Q: The target is an anti-sigma factor antagonist from Streptosporangiaceae, or possibly one domain of it, and the binder is an antibody Fv.

Target sequence: MRVIHRGHCSVLEVGGHLDFITAPTLTDHIDTLWEPSAGPRLVLELSQLTFYDSTALGVLAHTLQRVQATPTSRLLLAGVPDGLRHLLERTGLLAHFGLRDSTEQAVADLLSA

Starting design: VH: QVQLVQSGAEVKKPGSSVKVSCKASGGSMLDYTYHWVRQAPGQGLEWMGEILLEIDFTDYNQRFKGRVTITADESTSTAYMELSSLRSEDTAVYYCARRNTGVDDSAIDIWGQGTLVTVSS VL: DIVMTQTPLSLSVTPGQPASISCRSSQSLLSKDGKNALHWYLQKPGQSPQLLIYEASNRFSGVPDRFSGSGSGTDFTLKISRVEAEDVGVYYCMQEYVAPITFGQGTKLEIK

Computed backbone of the complex, before any changes:
Amino acid sequence: MRVIHRGHCSVLEVGGHLDFITAPTLTDHIDTLWEPSAGPRLVLELSQLTFYDSTALGVLAHTLQRVQATPTSRLLLAGVPDGLRHLLERTGLLAHFGLRDSTEQAVADLLSA
Amino acid sequence: QVQLVQSGAEVKKPGSSVKVSCKASGGSMLDYTYHWVRQAPGQGLEWMGEILLEIDFTDYNQRFKGRVTITADESTSTAYMELSSLRSEDTAVYYCARRNTGVDDSAIDIWGQGTLVTVSS
Amino acid sequence: DIVMTQTPLSLSVTPGQPASISCRSSQSLLSKDGKNALHWYLQKPGQSPQLLIYEASNRFSGVPDRFSGSGSGTDFTLKISRVEAEDVGVYYCMQEYVAPITFGQGTKLEIK
């Protein structure tokens, strides 16, 4: 997992497995992005994920709920693998996330807001 | 297969609360979102919110901000919607709904029978 | 919020004649996978809504083939090739592309 700052946006690149074993590490990285007075403009870059399950959905939903509770915070998902998109769709979560094809599109949209 | 059975009609006074139940029967029940949708007499459909209990996810239509609470009890396969600070315009039929479709189908296709809540002084 | 606009709001049809209902969204409902998060429901008198068409054009199981859906992006159409008495009720389009889920105002179909 790697954090990249692009202006006022944080891009968190997530690769490999997102499951019960690895989810705490992602959550810890996300948690470091909250300032005392403001939440992040966050892009989760997911194109390098090779495995994901219901734990991945839990992390994404938890992150979304935190962003929604923080007025200045925003969340976009970039490069969502087709299997994860279908899982989000089947569970009814897809409508809650802003998706972009690339990190560049996601960052541009967050910075233009 | 999966059927949604809702609690009976209620008559409430303004300022009170109502809690409507929605019991799922016929299968594994908490892997999908439960939605609540209402319909005032002679009016259209209005989405209130949803719950996915497996991951403790809820979301609400901001039009009901602070007045609606959606919960679920896995042990009884029952979802609940509570609406507080009732007003006369909250008189409606309240539906619960969810998905029960196969591969690649994600549309809501299972609806409860509806619960009429009448708010009158 | 995505605004869903149905036209007409009321439709009176002679049995055996076609009917067409339009649904327009304030933004595109087309996902990356080429699917439109747009569904059609019929609410018969005194009943709960029932699914007719999902993802703009797919008939749900048990729905007669006289019902068809078309369109993409922001403009969608439900067609009934030959209206029958059992088709009376209120037709709703619904989007679930982005929360909150929103419905069209409904189109009441009656028999002349």

How does the starting design sit on the target?

A: Mostly through CDR-H2. With each chain numbered sequentially, VH L52, I55 and F57 cover a largely helical target patch comprising L57, G58, A61, Q65, L93 and H96. VH E50 and D59 hydrogen-bond to target H96, and the VH T58 backbone to target Q65. VL A99 pairs backbones with target A95, while VL K32 and D33 sit by target R85. Structures and binding effects alike are model predictions, so experiments might show something different.

Q: The start is our first baseline. What happens with F to R at VH position 57 and R to K at VH position 99? The phenylalanine rests on target A61, Q65, L93 and H96, and the arginine grazes target E89, R90 and G92.

A: This mutant is predicted to weaken binding, and the baseline stays. No reliable pose emerges. Putting a charge on a partly nonpolar patch may be costly, but the two replacements cannot be separated.

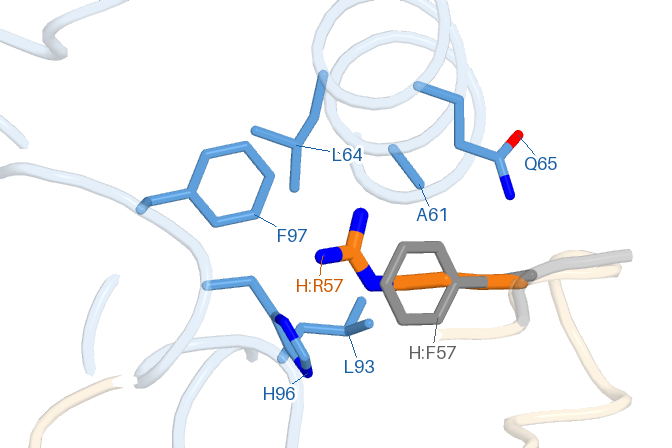
F to R at VH position 57, overlaid on the baseline pose, with the old side chain gray, the new one orange, and target A61, L64, Q65, L93, H96 and F97 blue. Each close-up shows one of several predicted models, with close polar atoms joined by dashes; a bond that most other predictions lack is treated as absent in the text.

Q: What about S to T at VH position 106, K to Y at VL position 32 and V to D at VL position 98? The lysine lies against target R85 and D101, the serine brushes target E89 and R90, and the valine just reaches target A95.

A: Predicted affinity falls. Tyrosine removes a positive charge near target R85, which might seem helpful, but without a dependable pose the contacts offer no explanation.

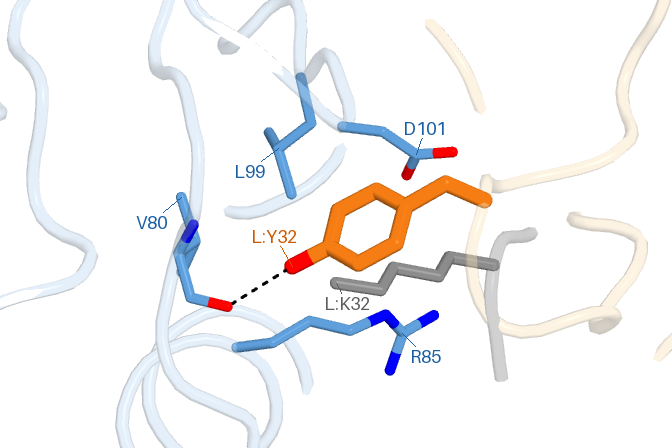
K to Y at VL position 32, with target V80, R85, L99 and D101.

Q: Suppose VH takes D to H at position 31, F to L at 57 and D to T at 59. VH D31 skims target T91, F57 covers the patch around target L93, and D59 hydrogen-bonds to target H96.

A: The combination is computed to be unfavorable, and its placement is uncertain. Leucine lacks the broad ring and threonine the carboxylate, so either could plausibly loosen the hold around target H96.

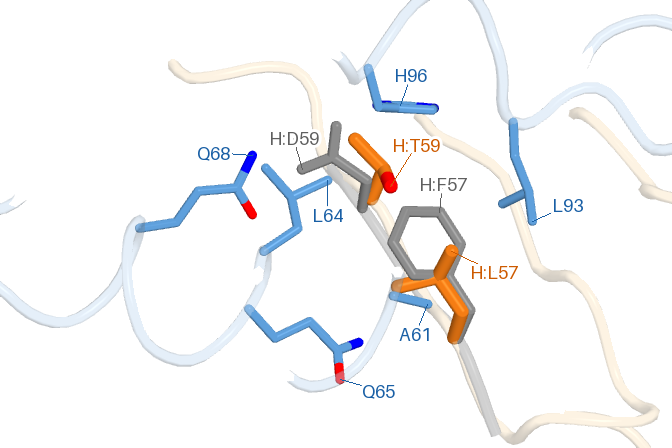
F to L at VH position 57 and D to T at 59, overlaid on the baseline pose, with target A61, L64, Q65, Q68, L93 and H96.

Q: And I to V alone at VH position 55, where isoleucine leans on target L57 and G58?

A: Predicted affinity rises sharply, and this becomes the baseline. Valine keeps those contacts and adds target A61. It is still branched and nonpolar but one carbon smaller, which probably lets the loop settle closer to the small glycine and alanine.

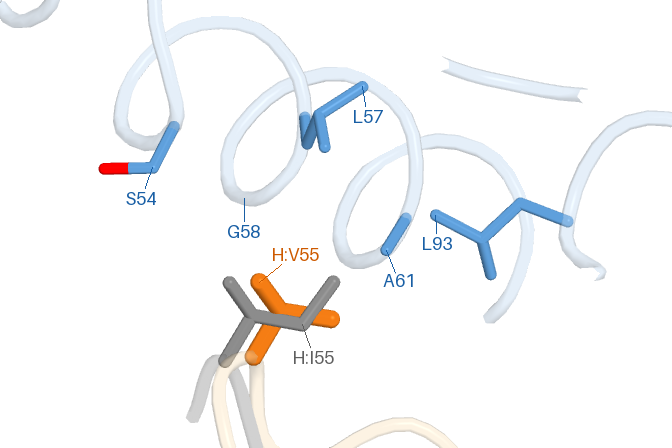
I to V at VH position 55, with target S54, L57, G58, A61 and L93.

Q: On that baseline, what does F to R at VH position 57 do by itself? The ring now touches target L64 as well as A61, Q65, L93 and H96.

A: It is predicted to weaken binding greatly, and here the cost belongs to one replacement. The arginine cannot be placed with confidence, but a flexible, charged side chain is likely a poor substitute for a ring lying across alanine and leucines.

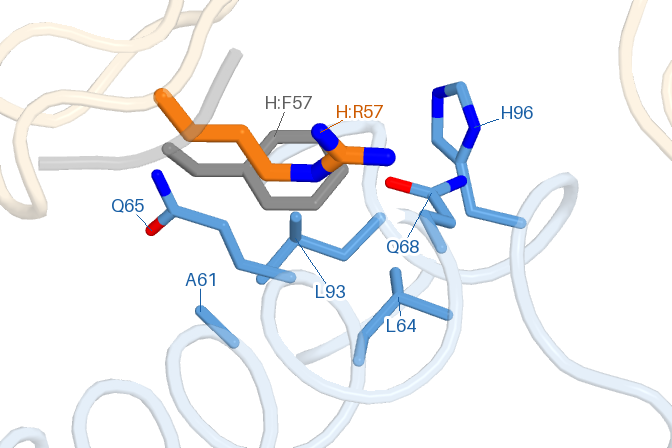
F to R at VH position 57, with target A61, L64, Q65, Q68, L93 and H96.

Q: Consider E to Y at VH position 50, F to K at VH position 57 and K to W at VL position 32. The glutamate hydrogen-bonds to target H96, the phenylalanine covers its usual patch, and the lysine, beside target R85, now forms a salt bridge with target D101.

A: This is computed to be strongly unfavorable, with no trustworthy pose. Another charge in place of the ring fits the arginine result, though losing the glutamate or the salt bridge could also contribute.

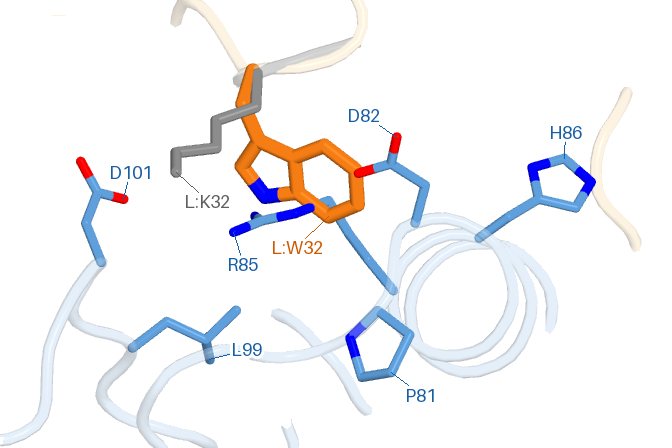
K to W at VL position 32, overlaid on the baseline pose, with target residues including R85, H86 and D101.

Q: How about G to K at VH position 102, D to P at VH position 104 and G to D at VL position 34? VH G102 grazes target R90, VH D104 hydrogen-bonds to target H86, and VL G34 has no consistent contact.

A: Predicted affinity is about unchanged, so the baseline stays. The lysine and proline only brush target R90, and the new aspartate finds no steady partner. Elsewhere, VH L52 meets target T91, and VL D33 gains a salt bridge with target R85 and a hydrogen bond to H86. These may offset the lost bond.

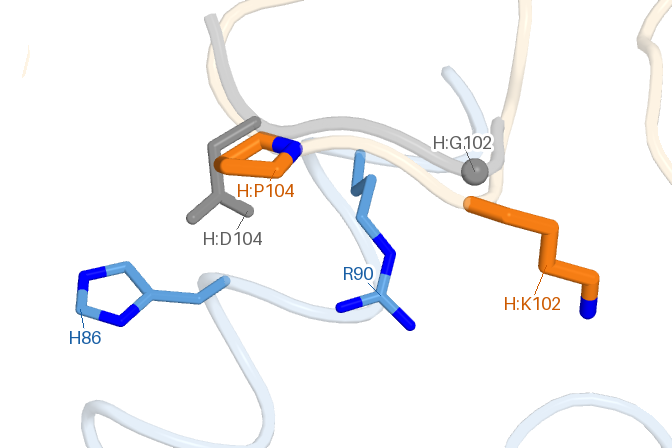
D to P at VH position 104 and G to K at 102, with target H86 and R90.

Q: What if VH takes F to H at position 57, R to K at 99 and D to N at 104? The ring sits on the patch around target L93, the arginine now hydrogen-bonds to the backbone of target E89 and R90, and the aspartate to target H86.

A: Predicted affinity falls steeply, and the new contacts are unresolved. Each replacement looks conservative, yet histidine is more polar than phenylalanine, lysine lacks arginine's spread of hydrogen-bond donors, and asparagine drops a charge. Any of these might matter.

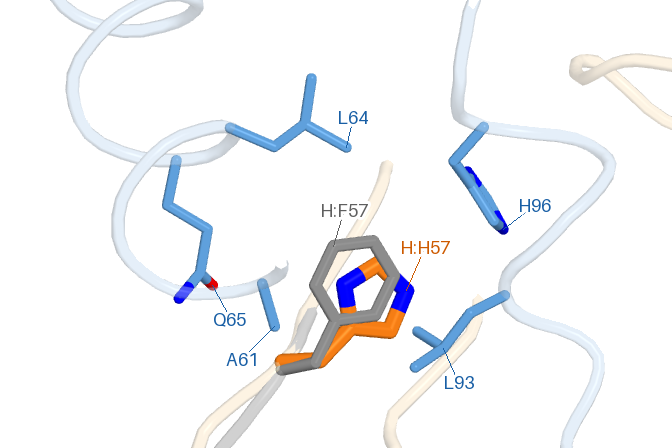
F to H at VH position 57, overlaid on the baseline pose, with target A61, L64, Q65, L93 and H96.

Q: And D to N at VH position 59 with D to L at VH position 104? These aspartates hydrogen-bond to target H96 and H86, respectively.

A: The pair is predicted to weaken binding. Asparagine still bonds to and rests against target H96. Leucine only skims target H86 and R90, while VL D33 picks up a bond to that histidine. A neutral amide may be a weaker partner for target H96, or leucine may dislike its polar surroundings.

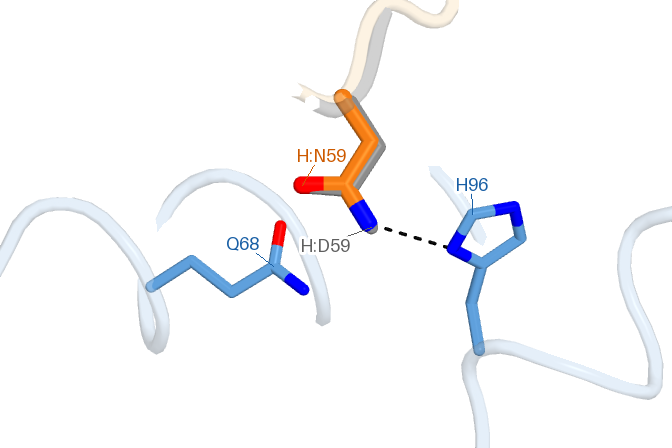
D to N at VH position 59, with target Q68 and H96.

Q: What of L to N at VH position 52 with D to T at VH position 104? The leucine lies against target L93, and the aspartate bonds to target H86.

A: This mutant is predicted to strengthen binding, and both replacements enter the baseline. Asparagine hydrogen-bonds to the backbone of target T91, while threonine just grazes target R90. VH V55 now reaches target L93, and VL D33 bonds to target H86. Satisfying a backbone group while other residues cover the vacated contacts is a plausible reason, although neither replacement is isolated.

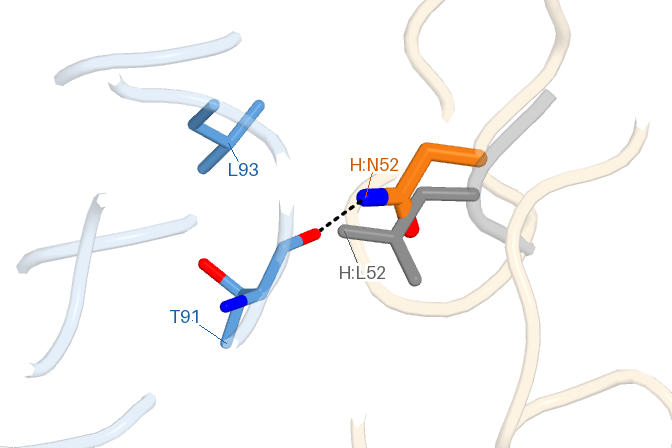
L to N at VH position 52, with target T91 and L93.

Q: Take E to R at VH position 50, Y to I at VL position 97 and A to E at VL position 99. The glutamate bonds to target H96, the tyrosine brushes target A95, and the alanine pairs backbones with A95 while touching H96. What follows?

A: A large fall in predicted affinity, with no reliable pose. Reversing one charge and enlarging the alanine could each disturb the fit around target H96.

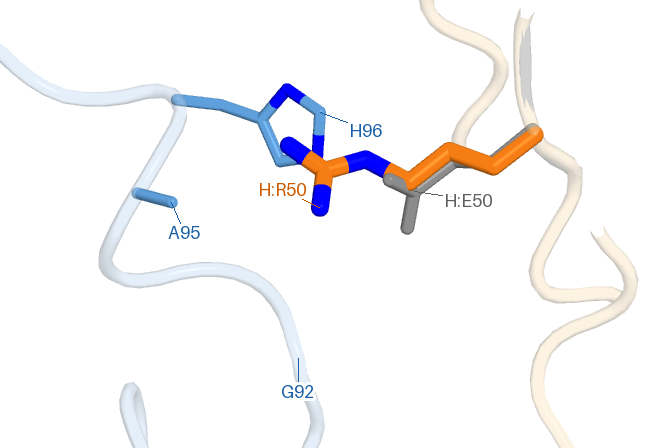
E to R at VH position 50, overlaid on the baseline pose, with target G92, A95 and H96.

Q: What about G to K at VH position 102, T to D at VH position 104 and V to S at VL position 98? Both old VH residues lightly touch target R90, and the valine skims target A95.

A: The set is computed to be favorable and becomes the baseline. The restored aspartate hydrogen-bonds to target H86 and forms a salt bridge with R90, although VH T101 loses its backbone bond to that arginine. Lysine and serine stay marginal. The charge pairing seems the likeliest contributor, but the three replacements share the result.

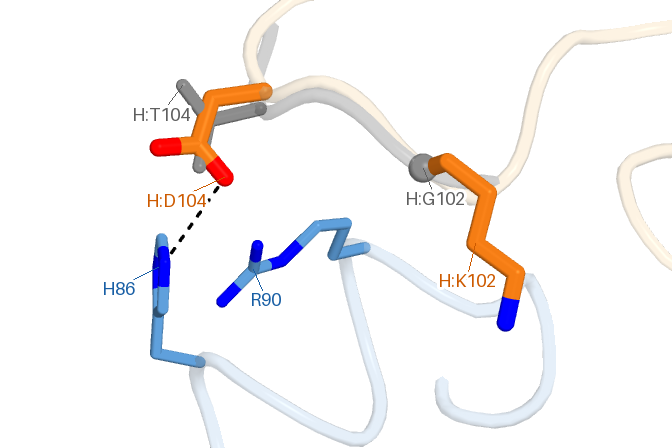
T to D at VH position 104 and G to K at 102, with target H86 and R90.

Q: How does a mutant fare with D to L at VH position 59, K to W at VH position 102 and Y to L at VL position 97? The aspartate now bonds to target Q68 and H96, while the lysine grazes target R90 and the tyrosine target A95.

A: It is predicted to weaken binding severely, and its pose is uncertain. Leucine cannot make the aspartate's hydrogen bonds, a likely cost, though the other replacements may add to it.

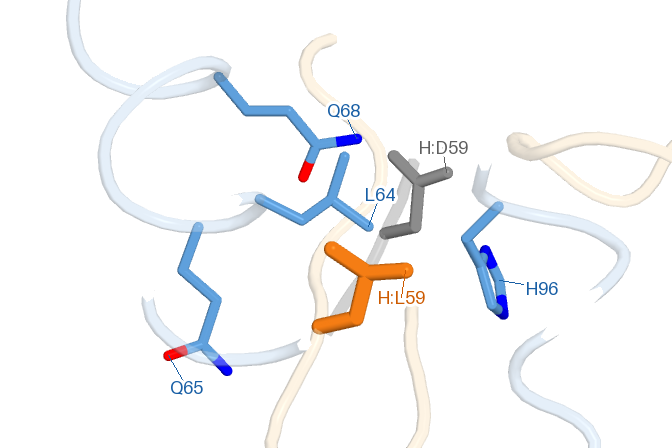
D to L at VH position 59, with target L64, Q65, Q68 and H96.

Q: And D to H at VH position 56 with K to Q at VH position 102? The old residues only just reach target Q65 and R90, respectively.

A: Predicted binding is essentially level, so neither is kept. Both new residues make the same glancing contacts, and VH D104 additionally nestles against target H86. These positions probably tolerate the changes because they lie at the rim.

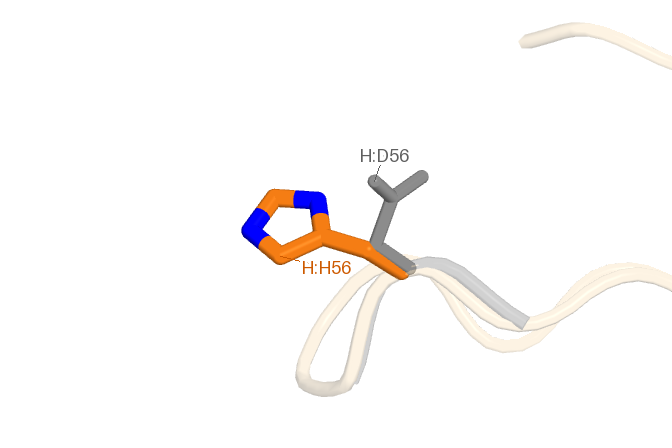
D to H at VH position 56, with no target residue near enough to draw.

Q: What does Y to M at VL position 97 do, given that the tyrosine only brushes target A95?

A: It is computed to be roughly neutral, and the baseline stays. Methionine touches target A95 just as lightly, suggesting that the ring adds little here.

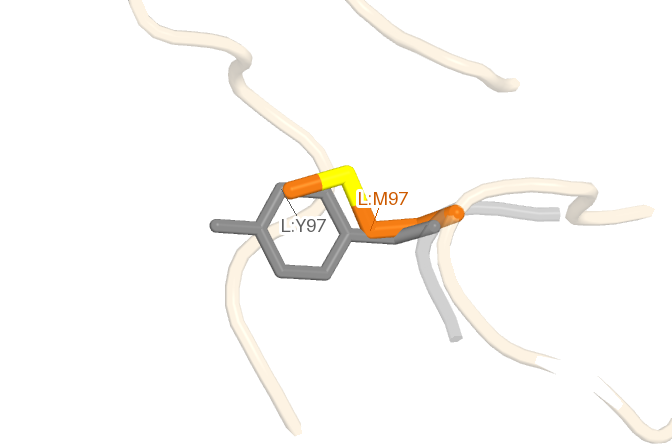
Y to M at VL position 97, with no target residue near enough to draw.

Q: Which design ranks best overall?

A: The current baseline, with a confidently modelled interface and predicted affinity far above the start. It carries L to N at VH position 52, I to V at VH position 55, G to K at VH position 102 and V to S at VL position 98.

Final design: VH: QVQLVQSGAEVKKPGSSVKVSCKASGGSMLDYTYHWVRQAPGQGLEWMGEINLEVDFTDYNQRFKGRVTITADESTSTAYMELSSLRSEDTAVYYCARRNTKVDDSAIDIWGQGTLVTVSS VL: DIVMTQTPLSLSVTPGQPASISCRSSQSLLSKDGKNALHWYLQKPGQSPQLLIYEASNRFSGVPDRFSGSGSGTDFTLKISRVEAEDVGVYYCMQEYSAPITFGQGTKLEIK

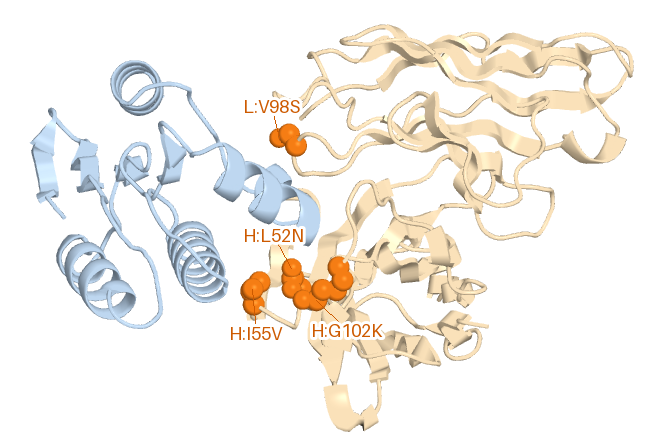
The whole final complex, with the target pale blue, the binder pale orange and side chains that differ from the start as orange spheres.

Q: So what does this target want from a binder?

A: The predictions favor a nonpolar core with well-matched polar groups around it. Phenylalanine at VH 57 and a compact valine at VH 55 cover the patch around target A61 and L93, and these have the clearest support, from single replacements.

The rest is inferred from contacts and combined replacements. Target H96 appears to suit acidic VH E50 and D59, with a small VL A99 alongside. VH N52 and R99 supply hydrogen bonds to the target backbone from E89 to T91. Aspartate at VH 104 complements target H86 and R90, though it is not indispensable, and VL K32 and D33 pair with target D101 and R85, respectively.

The predictions disfavor a positive charge at VH 57 and, less certainly, losing the acids beside target H96 or trading VH R99 for lysine. They leave the most room for variation at the rim, at VH 56, VH 102 and VL 97.